# Designing a nanobody against a helix-turn-helix type 11 domain-containing protein

Target sequence: MNIVDYIPVGYQNAVTRKQLCILTGLSDRKVRDLIADARRETPIINQQDSKGYYIPDTGSIIDMCALRRYVKQEEHRLKSIGWSLKAARRAAGDE

Starting nanobody (both chains are numbered sequentially): QVQLQESGGGLVQPGGSLRLSCAASGTPVSENVMGWYRQAPGKERELVASISKDGSTQYAESVEGRFTISRDNVKNTLYLQMNSLKPEDTAMYYCRDIKTGSWGQGTQVTVSS

Predicted complex (target, then binder):
Amino acid sequence: MNIVDYIPVGYQNAVTRKQLCILTGLSDRKVRDLIADARRETPIINQQDSKGYYIPDTGSIIDMCALRRYVKQEEHRLKSIGWSLKAARRAAGDE
Amino acid sequence: QVQLQESGGGLVQPGGSLRLSCAASGTPVSENVMGWYRQAPGKERELVASISKDGSTQYAESVEGRFTISRDNVKNTLYLQMNSLKPEDTAMYYCRDIKTGSWGQGTQVTVSS
């Protein structure tokens, strides 16, 4: 099973997680796990506007702007994790 | 370029049957997740049935047991066999290539006495 085969290219074609469950016959939890794993190799965006998941179309300015926003958000989350980890490592006696 | 063309719709009595066809070009139906959707007047399009690359099929609860999705890889055609039709099945029916998001133009199915 490759969940990417069920995720369309282009924001205008986005599919919801409920639709993915129907298309695949898998549980909501399994679909979420597969998407998380697939994101290691493929950008999969959900704009949190109830339209669902899509793979950005590299020929679309709108999609590429959304991809850049997604990257910025993930970079911020990575920095925030780093700051929290630094404090925890200090408390544990690491540098 | 993916092109999809539906056919086989029409007017049938409740309890009747129809077989819809979707002729595809620009992509093999066997290499894609394909779906049938329908749209009743004033409602959003809804997924009715899908067939995965490995041939696995899924159905909306409202049609399970009555509709059967299939494909003919030689003719590059997707089918929807609709049995035991009800007035609530009245809608425009569309096929879709999930990956590209491509739609056909639709074929009307009307179930009325």

All structures and effects described here come from a prediction model rather than from measurement, and real binding may differ.

## CDR3 and the neighbouring CDR2 strand

Q: What does T100S/G101N, in CDR3, do to the starting design?

A: It is predicted to weaken binding, so the start remains the running best. Binder T100 makes a backbone hydrogen bond to target N13, whereas S100 only grazes that residue. N101 leans on target N13 more than glycine does, but binder R96 loses its bond to the N13 backbone. The new side chain may disturb how the loop sits, though the two mutations cannot be judged separately.

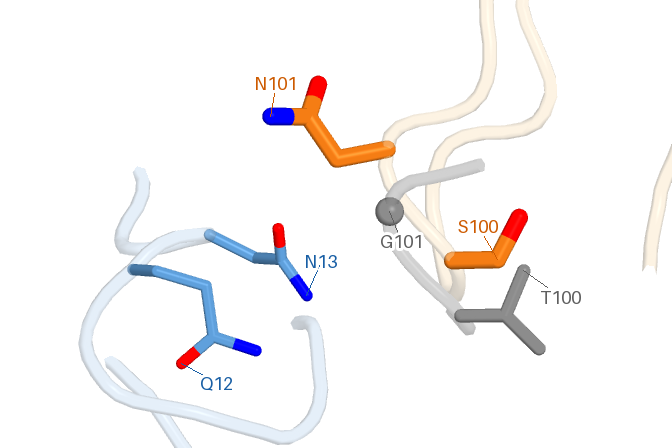
Binder mutations T100S/G101N near target Q12 and N13, with old side chains in gray, new ones in orange and target residues in blue. The close-ups each come from a single predicted structure, whose polar contacts are dashed; only those that persist from model to model count as bonds in the text.

Q: How does Q58L/T100V, in CDR2 and CDR3, compare?

A: The pair is predicted to be harmless but no improvement, and is not kept. Binder Q58 rests against target T24 and G25, while L58 only skims target I22 to G25. V100 retains the backbone bond to target N13, which needs no side-chain hydroxyl. Binder S50 and R96 lose their bonds to the backbones of target L23 and N13, suggesting that neither bond is essential.

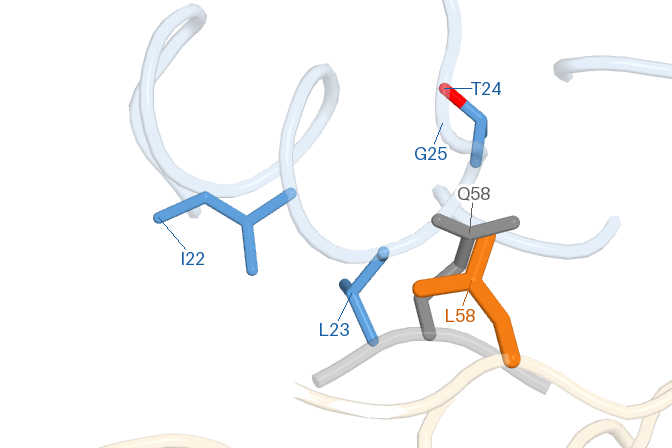
Binder mutation Q58L beside target I22, L23, T24 and G25.

Q: What follows from I98L/G101E, both in CDR3?

A: A large predicted loss, and the pair is dropped. Binder L98 lies against target Y6 and L23, as isoleucine does. E101 presses on target N13 but brings a negative charge near target D57, and binder T100 loses its bond to N13. Charge repulsion is a plausible cause, although leucine's different shape could also contribute.

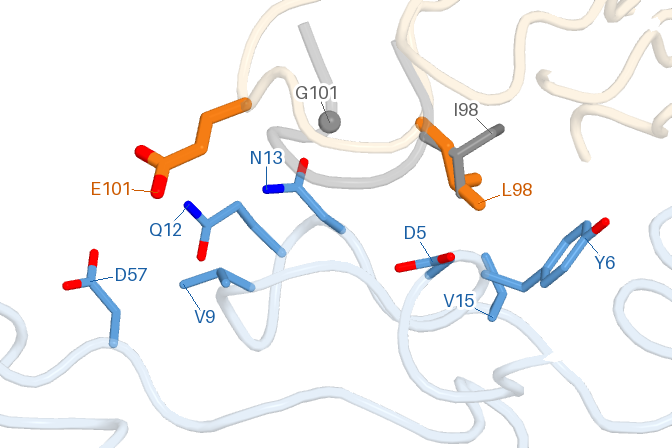
Binder mutations I98L/G101E with target D5, Y6, V9, Q12, N13, V15 and D57.

Q: What about S50L in CDR2 together with R96K in CDR3?

A: Predicted binding is about unchanged, and the start stays. Binder L50 still touches target L23 but cannot make serine's hydrogen bond to its backbone. K96 has no lasting contact, whereas arginine bonds to target N13. Binder L47 leaves target I22 and L23, and binder Q58 leaves T24, while binder K99 gains contact with target V9. Leucine's larger nonpolar surface may offset some of these losses.

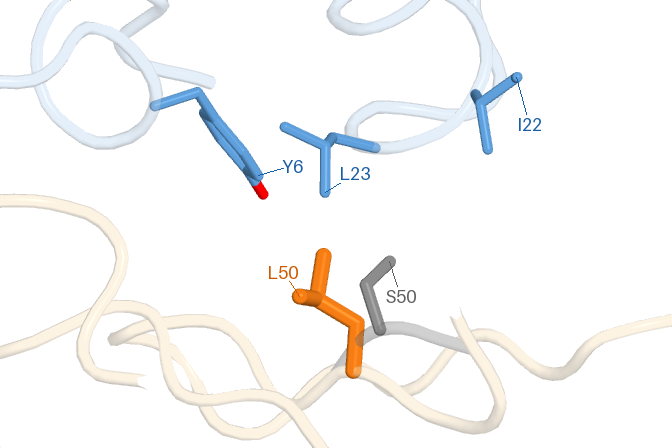
Binder mutation S50L near target Y6, I22 and L23.

Q: How does S50G/I98T fare?

A: This design is predicted to be harmful and is set aside. Binder G50 gives up serine's hydrogen bond and hardly reaches target L23. Binder T98 keeps contact with target Y6 but loses L23. Both mutations withdraw side-chain surface from the same leucine, which suggests that covering it matters.

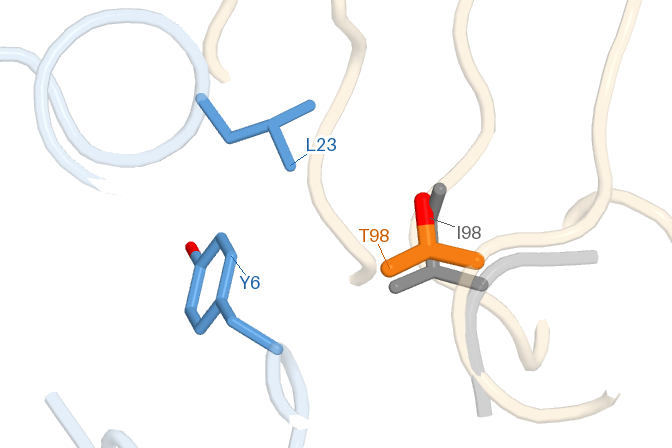
Binder mutation I98T beside target Y6 and L23.

Q: What happens with S52W in CDR2 plus T100V?

A: It is predicted to weaken binding greatly and is discarded. Binder S52 and T100 originally hydrogen-bond to target Y6 and N13, but the model cannot place this variant reliably, so its contacts are unknown. T100V was tolerated alongside Q58L, making tryptophan the likelier cause, perhaps because it is too bulky for the space beside Y6.

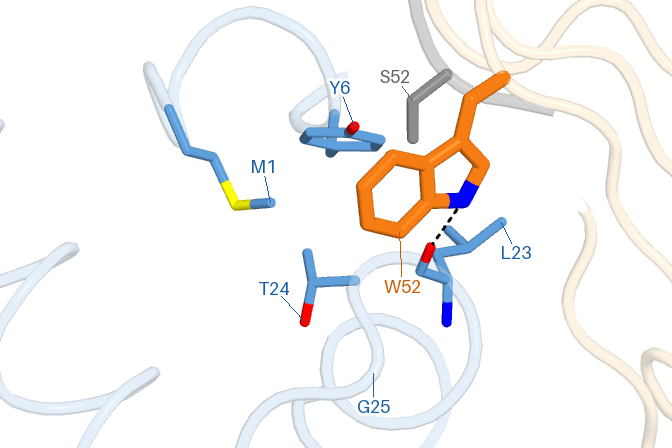
Binder mutation S52W with target M1, Y6, L23, T24 and G25.

## CDR1, CDR2 and position 98

Q: What is the effect of S30N, in CDR1?

A: It is predicted to strengthen binding, and this design becomes the running best. Neither serine nor asparagine at binder position 30 touches the target consistently, so the contacts do not explain the result. An effect on the loop's shape is possible.

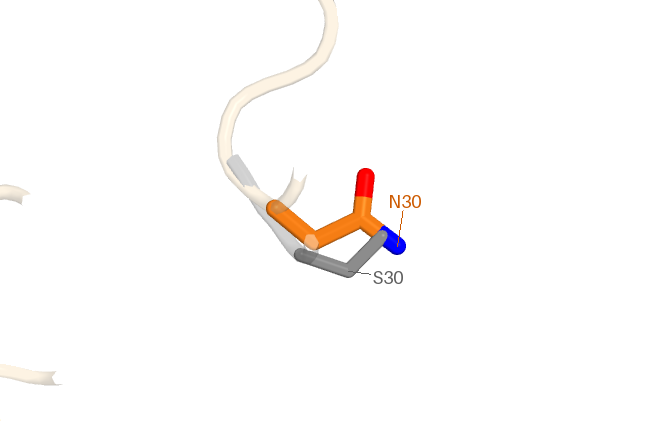
Binder mutation S30N, with no target residue close enough to draw.

Q: What does I98K do to the running best?

A: The predicted loss is large, so isoleucine stays. Binder I98 nestles against target Y6 and L23, and with lysine the model finds no dependable binding arrangement. Here the mutation is made alone, so the loss belongs to position 98. A charged group is probably costly to bury against an aromatic ring and a leucine.

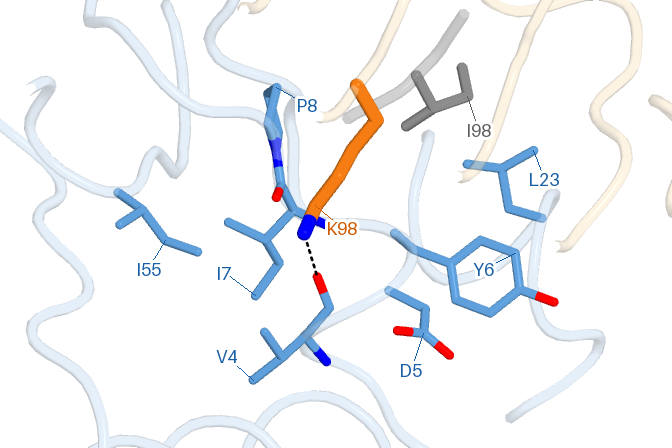
Binder mutation I98K among target V4, D5, Y6, I7, P8, L23 and I55.

Q: How does E31A in CDR1, combined with S56T in CDR2, turn out?

A: The pair is predicted to be helpful and joins S30N in the running best. Neither binder position has a stable target contact before or after. The design sheds a negative charge and gains a branched side chain, but the contacts give no reason for the improvement, and neither mutation can be credited alone.

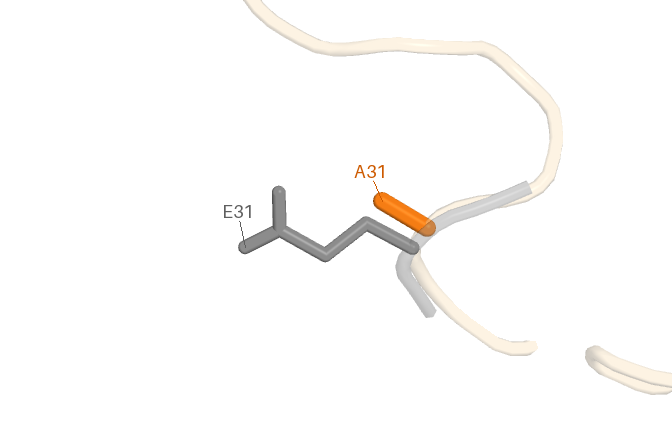
Binder mutations E31A/S56T, with no target residue near enough to be shown.

## CDR2 and its partners along the interface

Q: What does Q58K change?

A: It makes little difference to predicted binding and is not carried forward. In the running best, binder Q58 lies along target L23, T24 and G25, where a helix gives way to a loop. Lysine covers the same residues. Its long chain seems to substitute for glutamine's, with no salt bridge formed by the added charge.

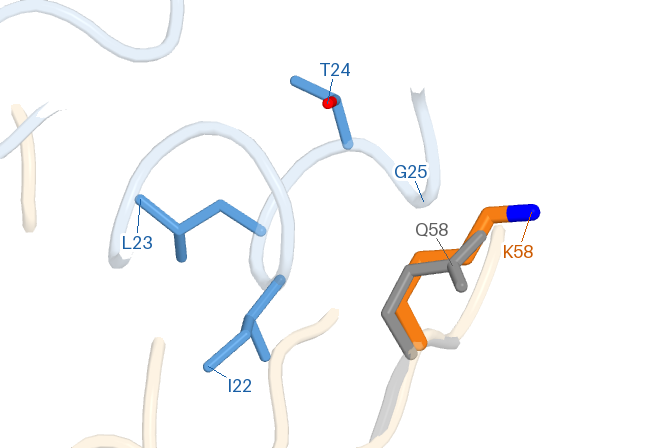
Binder mutation Q58K next to target I22, L23, T24 and G25.

Q: What is the result of S50N/I98D?

A: The combination is predicted to be very harmful, and the running best stands. Binder S50 and I98 both contact target L23, with I98 also against Y6. After mutation, the complex is too uncertain for contacts to be read. Aspartate may fail as lysine does, by placing a charge on a nonpolar patch, though N50 could share the blame.

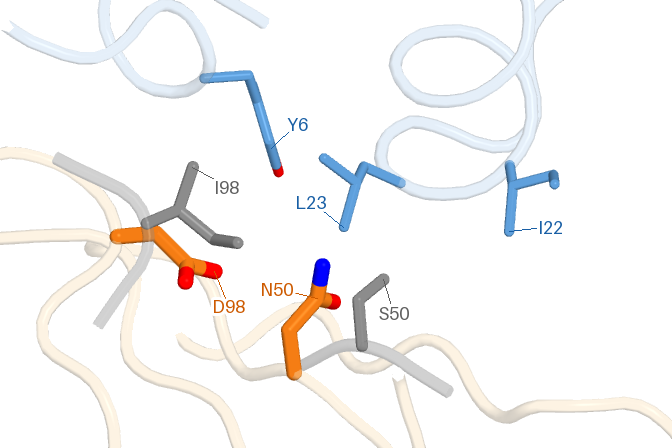
Binder mutations S50N/I98D near target Y6, I22 and L23.

Q: How does Q58N/Y59F, in CDR2, perform?

A: It gives a predicted gain, and both mutations enter the running best. The shorter binder N58 hydrogen-bonds to the backbone of target L23 and keeps contact with G25, where glutamine simply lay along the surface. F59 only brushes target I22, as tyrosine does. Binder S52 also regains a hydrogen bond to target Y6 that had lapsed, and settles against that residue. Asparagine's length may suit the end of this helix, but a contribution from F59 cannot be excluded.

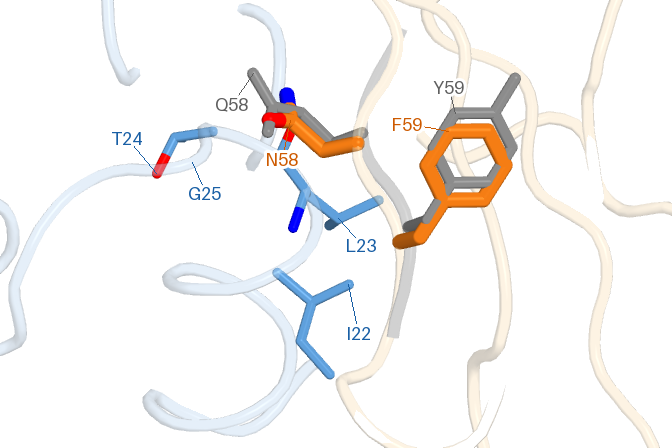
Binder mutations Q58N/Y59F beside target I22, L23, T24 and G25.

Q: What comes of F59I in CDR2 with G101T in CDR3?

A: Binding is predicted to weaken sharply, so neither is kept. Binder I59 loses phenylalanine's light touch on target I22, while T101 moves against target N13. Binder S52 loses its hold on target Y6, and framework residue Y37 parts from target Q19. Every design replacing G101 has lost ground, hinting that the loop needs glycine's small size or flexibility, but each also carries a second mutation.

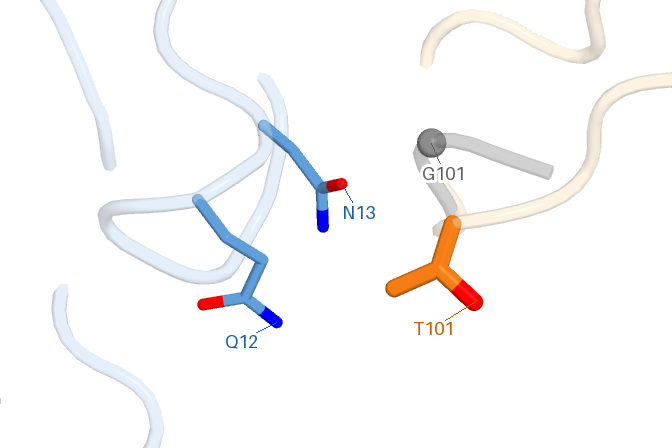
Binder mutation G101T near target Q12 and N13.

Q: What does N58E do by itself?

A: It brings a large predicted loss, and asparagine stays. Binder E58 lies along target L23, T24 and G25 without asparagine's bond to the L23 backbone. Binder Y37 and L47 both leave target Q19, and binder S52 loses its bond to target Y6, although binder V33 gains contact with target D5. Glutamine and lysine also lack asparagine's bond, so charge may matter too: the exposed carbonyls at the end of a helix tend to repel a carboxylate.

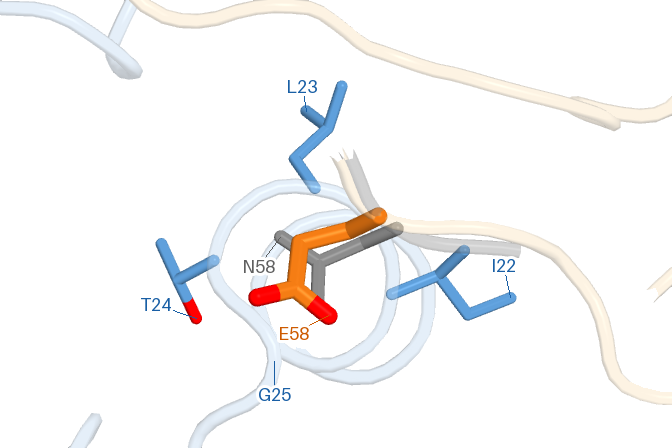
Binder mutation N58E with target I22, L23, T24 and G25.

## CDR2 positions 52 and 53

Q: How does S52N/K53S compare with the running best?

A: It is predicted to weaken binding and is not adopted. Binder N52 preserves serine's hydrogen bond and contact with target Y6. S53, however, loses lysine's salt bridge to target D5 and has no steady partner, and binder K99 also slips away from D5. The missing charge pair is the likelier explanation.

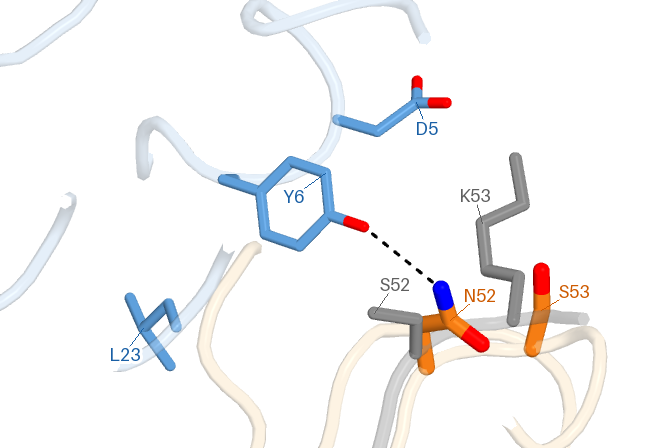
Binder mutations S52N/K53S near target D5, Y6 and L23.

Q: And K53R?

A: It is predicted to be harmless, with no clear gain, so lysine is retained. Binder R53 rests against target D5 and forms a salt bridge, just as K53 does. The position appears to accept either long, positively charged side chain.

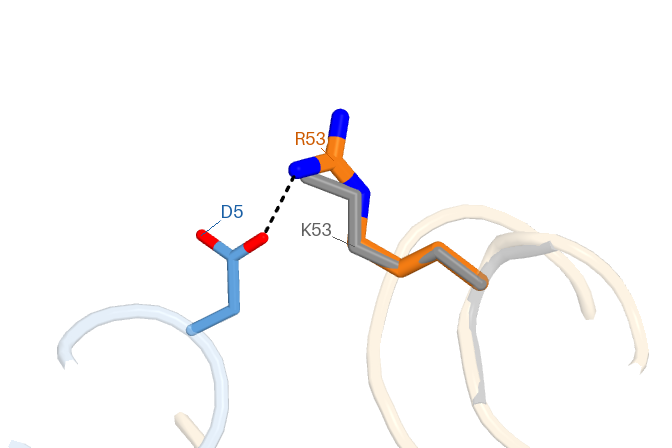
Binder mutation K53R beside target D5.

## The whole interface

The best design overall carries S30N/E31A/S56T/Q58N/Y59F. It is predicted to bind far better than the start, and its interface is modelled with confidence.

Final sequence: QVQLQESGGGLVQPGGSLRLSCAASGTPVNANVMGWYRQAPGKERELVASISKDGTTNFAESVEGRFTISRDNVKNTLYLQMNSLKPEDTAMYYCRDIKTGSWGQGTQVTVSS

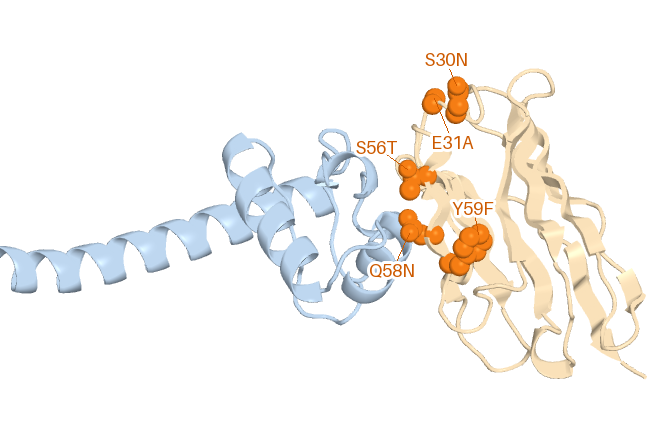
The final complex, with the target in pale blue, the binder in pale orange and side chains that differ from the start as orange spheres.

The predictions favor a nonpolar side chain at binder position 98, with isoleucine bridging target Y6 and L23. Around it, binder V33 touches Y6, and framework L47 covers target Q19, I22 and L23. They also favor a small hydrogen-bonding residue at 52 for target Y6, lysine or arginine at 53 for target D5, and asparagine at 58, paired with F59, for the L23 backbone. Serine at 50 bonds to that backbone too, although leucine is tolerated in one pairing.

Binder K99 bonds to the backbones of target V4, I7 and V9, and binder Y37 bonds to target Q19, but neither is tested by mutation. Binder R96 and T100 hold target N13 and seem more forgiving. N30, A31 and T56 accompany predicted gains without steady target contact.

The predictions disfavor lysine at 98 and glutamate at 58. From paired mutations, they also argue more tentatively against aspartate or threonine at 98, tryptophan at 52, losing the positive charge at 53, and replacing G101, especially with an acidic residue near target D57.